# Designing a small binder for a peptide deformylase

An exposed protein strand poses a double chemical problem. Its backbone amides and carbonyls need well-aligned partners to replace the water that binding removes, while the side chains around it demand a match in shape and polarity. This site, on peptide deformylase from Candidatus Beckwithbacteria, offers such strands, with greasy and aromatic groups set among charged ones.

Target sequence: MAKILTYPHPALRQKAEAVTKFDQTLVKLVTTLKDSLIPNPHEPVGVGLAANQIGVLKRVFLMTLPNKKIEAIVNPEIVKIYPKTMAQLPEDQQFMEGCLSFLGYYGFVDRPIKIKVRYQTVGGKTREQILLKPFSSYFQHERDHLDGILFIDYLKISGEPIYLADKKSGKLKKVTISFL

The starting minibinder, 76 residues long: MSKKLRFYYYDGDVKVRIDLTEDLLSKRTIPKAYDAKTGKELPYPFDGYVLFFEDGKPAVLSSSGLLYIATMEEIE

Structure prediction before any mutation:
């Protein structure tokens, strides 16, 4: 189990390197990511985690796939983007993103809702699939981590507010992004 | 006693319904979840929190780490 790094830790801004060897070191990295993402089965903490977030600069992340299983995604690529985006959906079909490196913070990120992706498994097998929301957003969010891109970057450009969740009071409070 | 509240949000293309009593707001809760169109229980419960924006608009925060925009109605 590794500590999940929080903003503004410098590793979050670095680009990860491609995996070229599908060996025991990769298996250990995936195990470490899984242990860090699900440290307690009674308190799951998320559906995705990139290696950058534990200080390892390899192009690997975990995400929940449409089959509801958490899988390792190695050397991810987005090979096609379809034009419809989250902002074009009715508001009650939209969601805001959060991130384990920004605990308690949420914001609306406008992303393509349908993408075609290519990646490798831990064993080196190539997979392609179409991802629809919310899995399309999961993949894009985690892929961005591998390039040092954070969801707050989109908020700064779009002007969308960021919210701080207070679970004790049950409130979502709008906050200024400069506090990050 | 505690009001019964019904929340709707979309998980992908599925409109999900969960019912909570008011006293469970702001607490981690694991209610049964239903497909709002068919009324059938989903194979996975909701696990997370119901939160509110400052203007009173509801949202649901699931263990997925997404904050879904939700709608709410009061029921008995």
């Amino acid at each position: 189990m590794a500590k999940i790094l929080t903003y503004p830790h410098p590793a979050l801004r670095q680009k990860a390197e491609a995996v070229t060897k599908f060996d025991q070191t990769l298996v250990k990295l995936v195990t470490t990511l899984k242990d860090s993402l699900i440290p307690n089965p009674h308190e799951p903490v998320g559906v995705g985690l990139a290696a950058n977030q534990i200080g390892v600069l390899k192009r690997v992340f975990l995400m929940t796939l449409p089959n509801k299983k958490i899988e390792a995604i190695v050397n991810p690529e987005i090979v096609k983007i379809y034009p419809k985006t989250m902002a074009q959906l009715p508001e009650d079909q939209q969601f805001m993103e959060g991130c384990l490196s920004f605990l308690g913070y949420y914001g609306f990120v406008d992303r393509p809702i349908k993408i075609k992706v290519r990646y490798q498994t831990v064993g080196g097998k190539t997979r392609e699939q179409i991802l629809l929301k919310p899995f399309s957003s999961y993949f894009q969010h985690e892929r961005d981590h591998l390039d040092g891109i954070l969801f707050i970057d989109y908020l700064k450009i779009s002007g969308e507010p960021i919210y701080l969740a207070d679970k004790k009071s049950g409130k979502l409070k709008k906050v200024t992004i400069s506090f990050l | 006693m505690s009001k019964k509240l019904r929340f709707y949000y979309y998980d992908g293309d599925v409109k999900v319904r969960i019912d909570l009593t008011e006293d469970l707001l702001s607490k981690r809760t694991i209610p049964k979840a239903y497909d709002a169109k068919t009324g059938k229980e989903l194979p996975y419960p909701f696990d997370g929190y119901v939160l509110f924006f400052e203007d009173g608009k509801p949202a649901v925060l699931s263990s997925s780490g997404l904050l879904y925009i939700a709608t709410m109605e009061e029921i008995e």

Every structure and every shift in binding described here comes from prediction, not from measurement. Each mutant is built on the working design, the best so far, and compared with it. Changes are always made in the binder.

## 1. Positions 53 and 67

With asparagine in place of Phe53 and alanine in place of Leu67, the modelled interface deteriorates. Phe53 lies against target Met96, Tyr163 and Leu172, whereas the small, polar asparagine only grazes Leu172. Ala67 keeps its backbone hydrogen bonding to Met96 but no longer reaches Leu172. Thinner cover over this hydrophobic patch is a plausible cause, and the starting design stays.

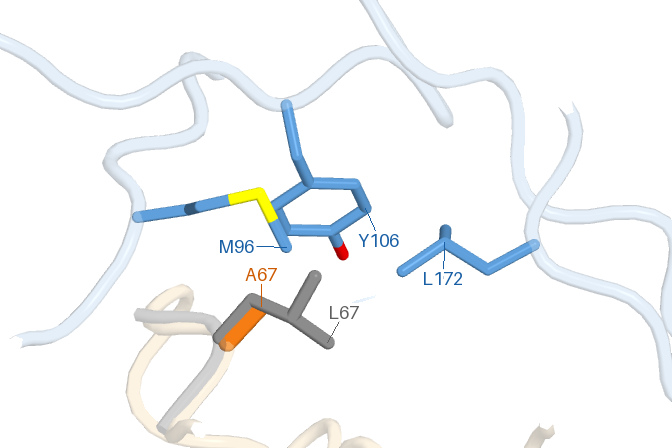
Alanine in place of Leu67 near target Met96, Tyr106 and Leu172, with the old side chain gray, the new one orange and target residues blue. Throughout, dashed lines are the polar contacts of just the one model drawn; the text counts only contacts that most of the models share.

## 2. Positions 12 and 52

This mutant has tryptophan in place of Gly12 and glutamate in place of Phe52, and the modelled interface deteriorates. Trp12 meets target Pro66, Lys68, Pro134 and Phe135, and Glu52 pairs with target Lys171. However, target Lys133 loses both its hydrogen bond to the Gly12 backbone and its salt bridge to binder Asp13. The new contacts apparently do not compensate, and neither change is kept.

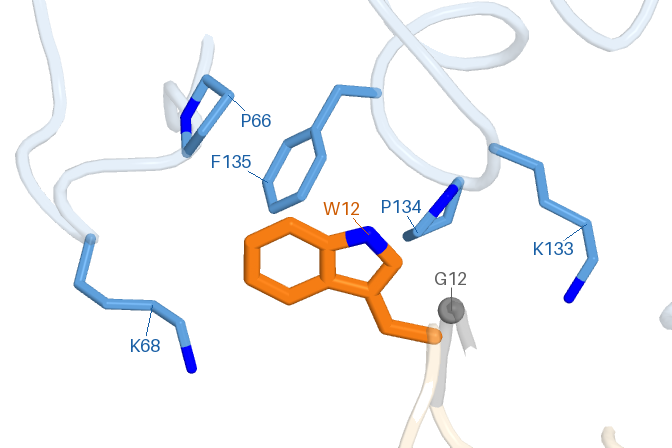
Tryptophan in place of Gly12, with target Pro66, Lys68, Lys133, Pro134 and Phe135.

## 3. Positions 13, 28 and 57

Proline in place of Asp13, lysine in place of Arg28 and aspartate in place of Lys57 make the modelled interface deteriorate. The salt bridges to target Lys133 and Glu91 vanish, as does the arginine's hydrogen bond to the target His42 backbone. No replacement finds a lasting partner. These polar links probably matter collectively, and all are left as they were.

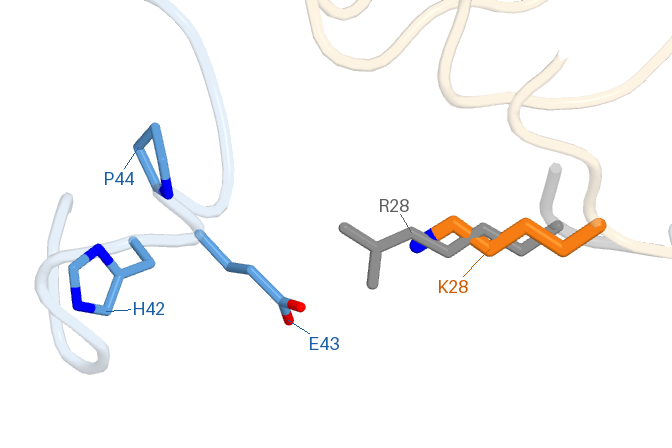
Lysine in place of Arg28, beside target His42, Glu43 and Pro44.

## 4. Positions 44, 67 and 69

With glutamate in place of Tyr44, alanine in place of Leu67 and valine in place of Ile69, the modelled interface improves. Position 44 lets go of target Lys68, and Ala67 again falls short of target Leu172. Val69 retains its backbone pairing with target Gln94 and its contacts with Glu91 and Asp92, and now also nestles against Gln94 and Phe108. Binder Phe53 reaches that same Phe108.

Smaller side chains may let the strands settle closer, though no single change can claim the gain. Alanine at 67 is evidently tolerable, which casts suspicion on Asn53 in mutant 1. This becomes the working design.

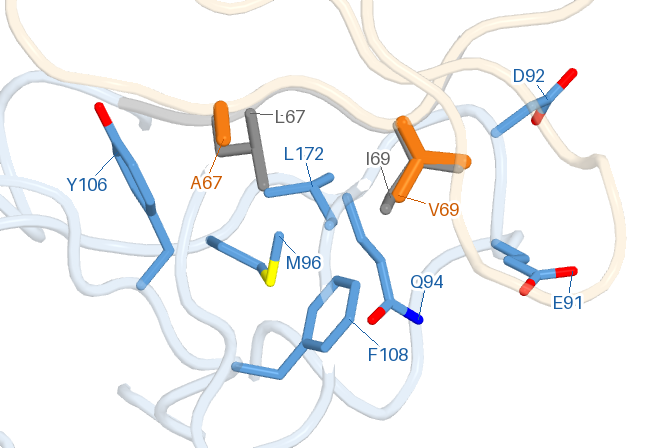
Valine in place of Ile69 and alanine in place of Leu67, with target Glu91, Asp92, Gln94, Met96, Tyr106, Phe108 and Leu172.

## 5. Positions 28, 52 and 53

Given valine in place of Arg28 and tyrosine in place of both Phe52 and Phe53, the modelled interface deteriorates sharply. Valine cannot supply the arginine's hydrogen bond, which in the working design goes to the target Pro41 backbone. Tyr52 preserves backbone pairing with target Gly170 and Leu172, but Tyr53 loses target Phe108. Its hydroxyl may be unwelcome in this greasy patch. The mutant is dropped.

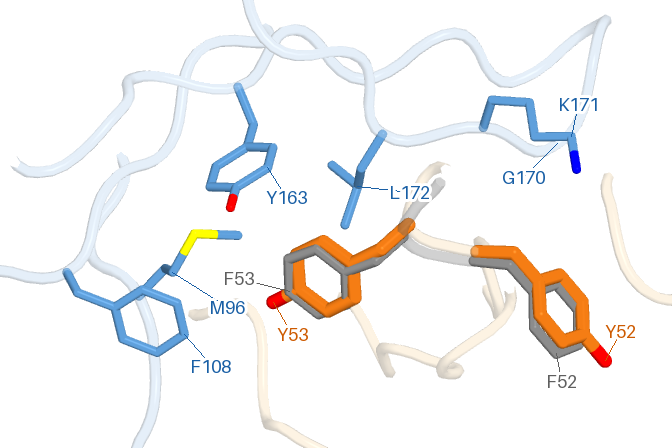
Tyrosine in place of Phe52 and Phe53, with target Met96, Phe108, Tyr163, Gly170, Lys171 and Leu172.

## 6. Positions 67 and 68

Valine in place of Ala67, together with histidine in place of Tyr68, improves the modelled interface. Both keep their partners: target Met96 and Tyr106 for position 67, and target Phe95 for position 68. Elsewhere, binder Leu61 gains target Pro44 while binder Leu51 loses target Ala165. The contacts offer no clear explanation, although valine's branched side chain generally favors strands and fills more space than alanine. Both changes join the working design.

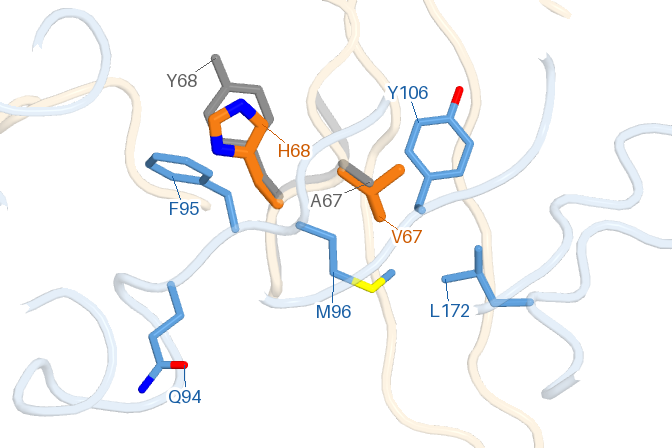
Valine in place of Ala67 and histidine in place of Tyr68, with target Gln94, Phe95, Met96, Tyr106 and Leu172.

## 7. Positions 54 and 67

With tryptophan in place of Glu54 and tyrosine in place of Val67, the modelled interface deteriorates severely. In the working design, Glu54 rests against target Lys173 and Val67 against target Met96 and Tyr106. The mutant cannot be placed reliably on the target, so its contacts are unknown. Crowding by either large ring is a reasonable guess, and neither is adopted.

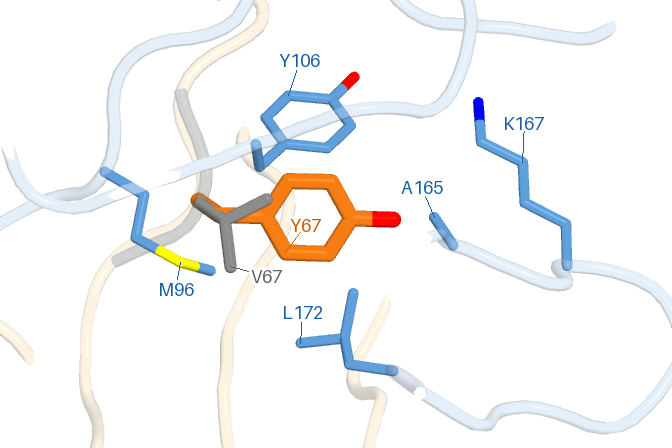
Tyrosine in place of Val67, with target Met96, Tyr106, Ala165, Lys167 and Leu172.

## 8. Positions 50, 51 and 61

Next come lysine in place of Val50, glutamine in place of Leu51 and isoleucine in place of Leu61; the modelled interface deteriorates greatly. Position 50 still only brushes target Gly170. Gln51 adds a hydrogen bond to the target Lys171 backbone, but puts a polar amide beside greasy Leu172, where shedding water may cost more than the bond repays. Ile61 holds target Tyr106 but loses Pro44. The working design stands.

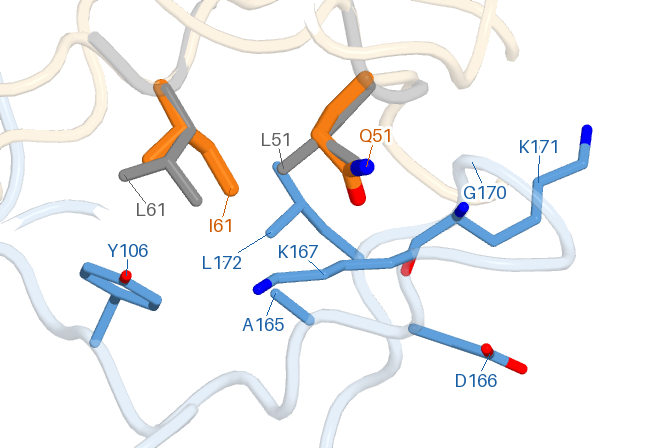
Glutamine in place of Leu51 and isoleucine in place of Leu61, with target Tyr106, Ala165, Asp166, Lys167, Gly170, Lys171 and Leu172.

## 9. Positions 26, 65 and 66

Lysine in place of Ser26, alanine in place of Gly65 and glutamate in place of Leu66 cause the modelled interface to deteriorate. Ala65 gains target Pro44 and backbone pairing with Val45, and Glu66 hydrogen-bonds to target Tyr138. Yet a charge now lies against target Phe95 and Tyr138, which may be costly. Position 26 loses its faint contact with target Lys167 and Lys168, and binder Arg28 releases target Pro41. Nothing is carried forward.

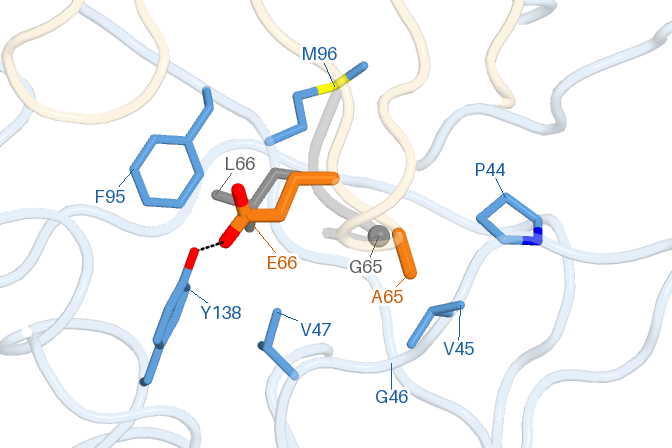
Glutamate in place of Leu66 and alanine in place of Gly65, with target Pro44, Val45, Gly46, Val47, Phe95, Met96 and Tyr138.

## 10. Positions 50, 54 and 65

With threonine in place of Val50, methionine in place of Glu54 and alanine in place of Gly65, the modelled interface deteriorates markedly. The binder shifts, and Met54 leaves target Lys173 for the patch of Met96, Phe108, Tyr163 and Leu172. Ala65 now meets target Val47 and Gly98, while Thr50 has no stable partner. Links to target Lys133 and Pro41 break. Methionine may be competing for the site of binder Phe53, and the mutant is set aside.

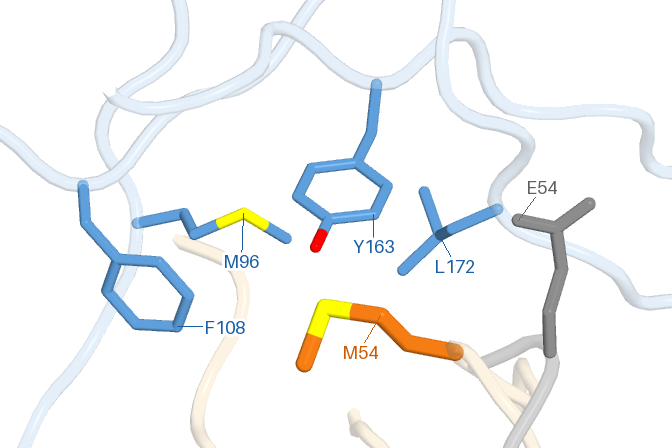
Methionine in place of Glu54, with the old binder laid onto the new pose, near target Met96, Phe108, Tyr163 and Leu172.

## 11. Positions 51 and 53

This mutant carries valine in place of Leu51 and tyrosine in place of Phe53, and the modelled interface deteriorates steeply. Val51 still touches target Gly170 and Leu172, but Tyr53 again loses target Phe108. Binder Arg28 and Leu61 also part from target Pro41 and Pro44, respectively. The echo of mutant 5 implicates the tyrosine, although it is never tested alone. Both changes are discarded.

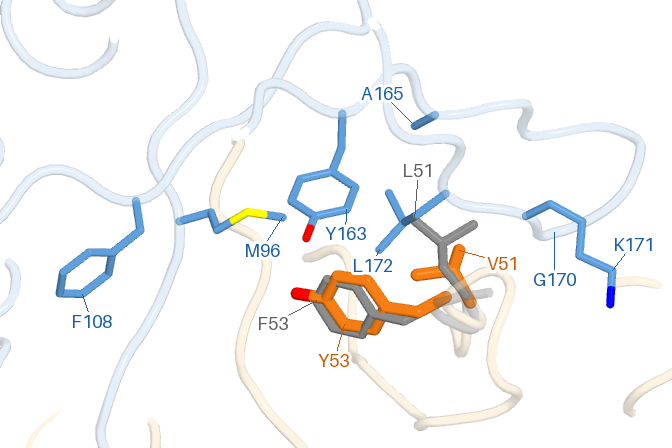
Tyrosine in place of Phe53 and valine in place of Leu51, with target Met96, Phe108, Tyr163, Ala165, Gly170, Lys171 and Leu172.

## 12. Positions 52 and 66

Valine in place of Phe52 and tryptophan in place of Leu66 leave the modelled interface essentially unchanged. Val52 maintains the backbone pairing and touches target Lys171. Trp66 extends beyond target Phe95 and Tyr138 to Glu97, Gly98, Ser137 and His141, and hydrogen-bonds to the Gly98 backbone. There seems to be room here, but the broader contact brings no net predicted gain, so the working design stays.

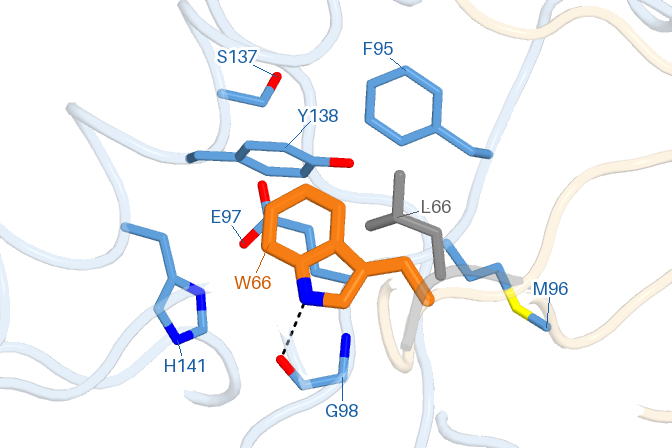
Tryptophan in place of Leu66, with target Phe95, Met96, Glu97, Gly98, Ser137, Tyr138 and His141.

## 13. Positions 68 and 69

With tyrosine in place of His68 and arginine in place of Val69, the modelled interface deteriorates. Tyr68 keeps target Phe95. Arg69 forms a salt bridge with target Glu91 but gives up the close fit against Asp92 and Gln94. Binder Asp13 loses target Lys133, and binder Arg28 moves from target Pro41 to Lys167. Because Tyr68 also reverses part of mutant 6, the arginine cannot take all the blame. Neither is retained.

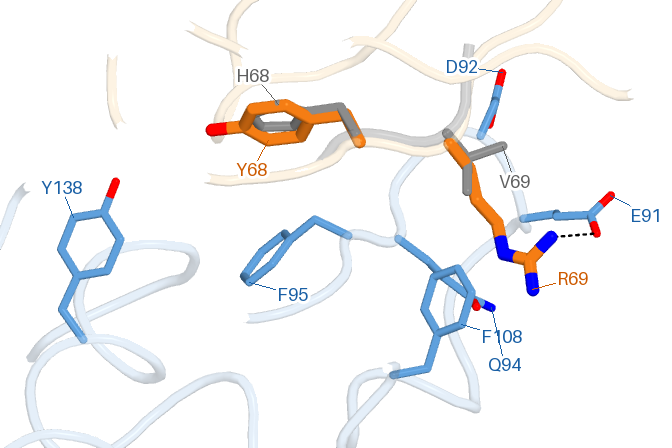
Arginine in place of Val69 and tyrosine in place of His68, with target Glu91, Asp92, Gln94, Phe95, Phe108 and Tyr138.

## 14. Positions 10, 13 and 52

Introducing leucine in place of Tyr10, phenylalanine in place of Asp13 and tyrosine in place of Phe52 makes the modelled interface deteriorate. Leu10 keeps target Gln93 but loses Asp92, and Phe13 trades the salt bridge with target Lys133 for contact with Leu132. Tyr52 pairs through its backbone as before. Greasy replacements appear to suit this polar rim poorly, and the mutant goes no further.

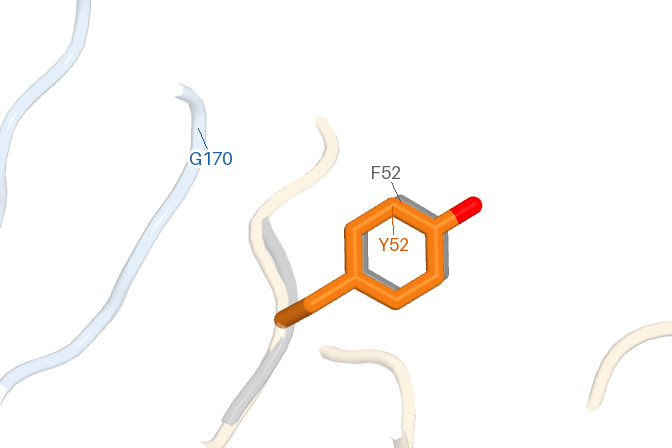
Tyrosine in place of Phe52, beside target Gly170.

## 15. Positions 49, 62 and 67

With arginine in place of Tyr49, alanine in place of Ser62 and isoleucine in place of Val67, the modelled interface holds about level. Ile67 extends to target Leu172, but Arg49 brings positive charge close to target Lys167. Position 62 loses its light touch on target Pro44, and binder Arg28 releases target Pro41. Gains and losses may cancel, or all may be small. The working design is unaltered.

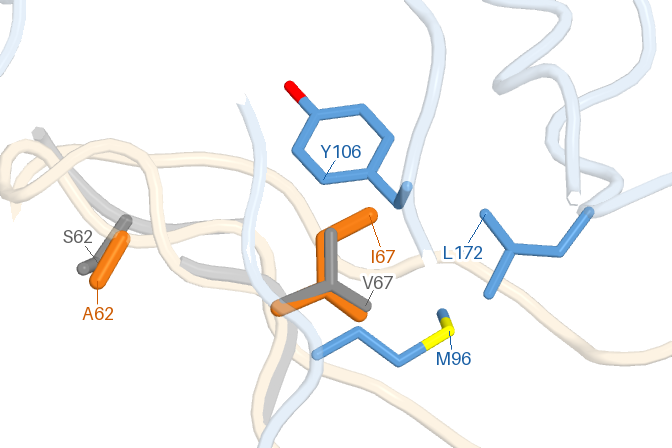
Isoleucine in place of Val67 and alanine in place of Ser62, with target Met96, Tyr106 and Leu172.

## What this target wants from a binder

The best design overall is mutant 6, which differs from the start by Glu44, Val67, His68 and Val69. Its modelled interface is greatly improved and is predicted with confidence.

Final sequence: MSKKLRFYYYDGDVKVRIDLTEDLLSKRTIPKAYDAKTGKELPEPFDGYVLFFEDGKPAVLSSSGLVHVATMEEIE

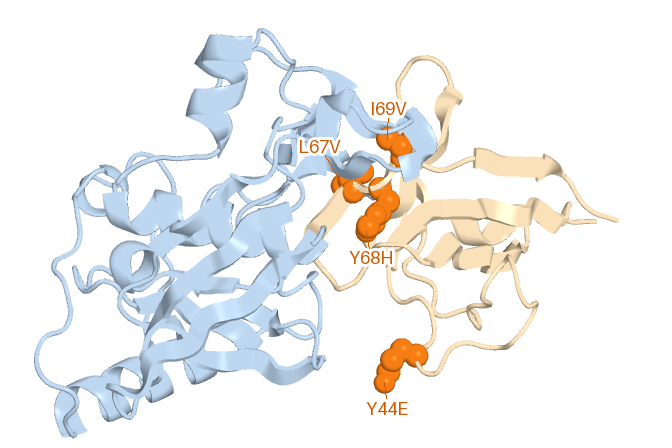
The whole final complex, with the target pale blue, the binder pale orange and side chains that differ from the start as orange spheres.

The predictions favor backbone pairing along two target strands: binder positions 67 and 69 with target Met96 and Gln94, and binder position 52 with target Gly170 and Leu172. They favor modest aliphatic side chains at 67 and 69, with valine at both in the best design, and a ring such as histidine at 68 against target Phe95.

In the hydrophobic center, they favor binder Phe53 against target Met96, Phe108, Tyr163 and Leu172, supported by leucines at 51 and 61. Position 66 appears to accept leucine or tryptophan beside target Phe95 and Tyr138. At the rim, they favor keeping binder Gly12 and Asp13 by target Lys133, binder Lys57 by target Glu91, binder Glu54 by target Lys173, and binder Arg28 within reach of the target Pro41 backbone.

Since every mutant combines changes, the warnings are inferences. The predictions disfavor polar groups at binder positions 51 and 53, even a tyrosine hydroxyl at 53, along with charges at 66 and 69, large rings at 54 and 67 together, and new contacts bought at the expense of the rim's polar links.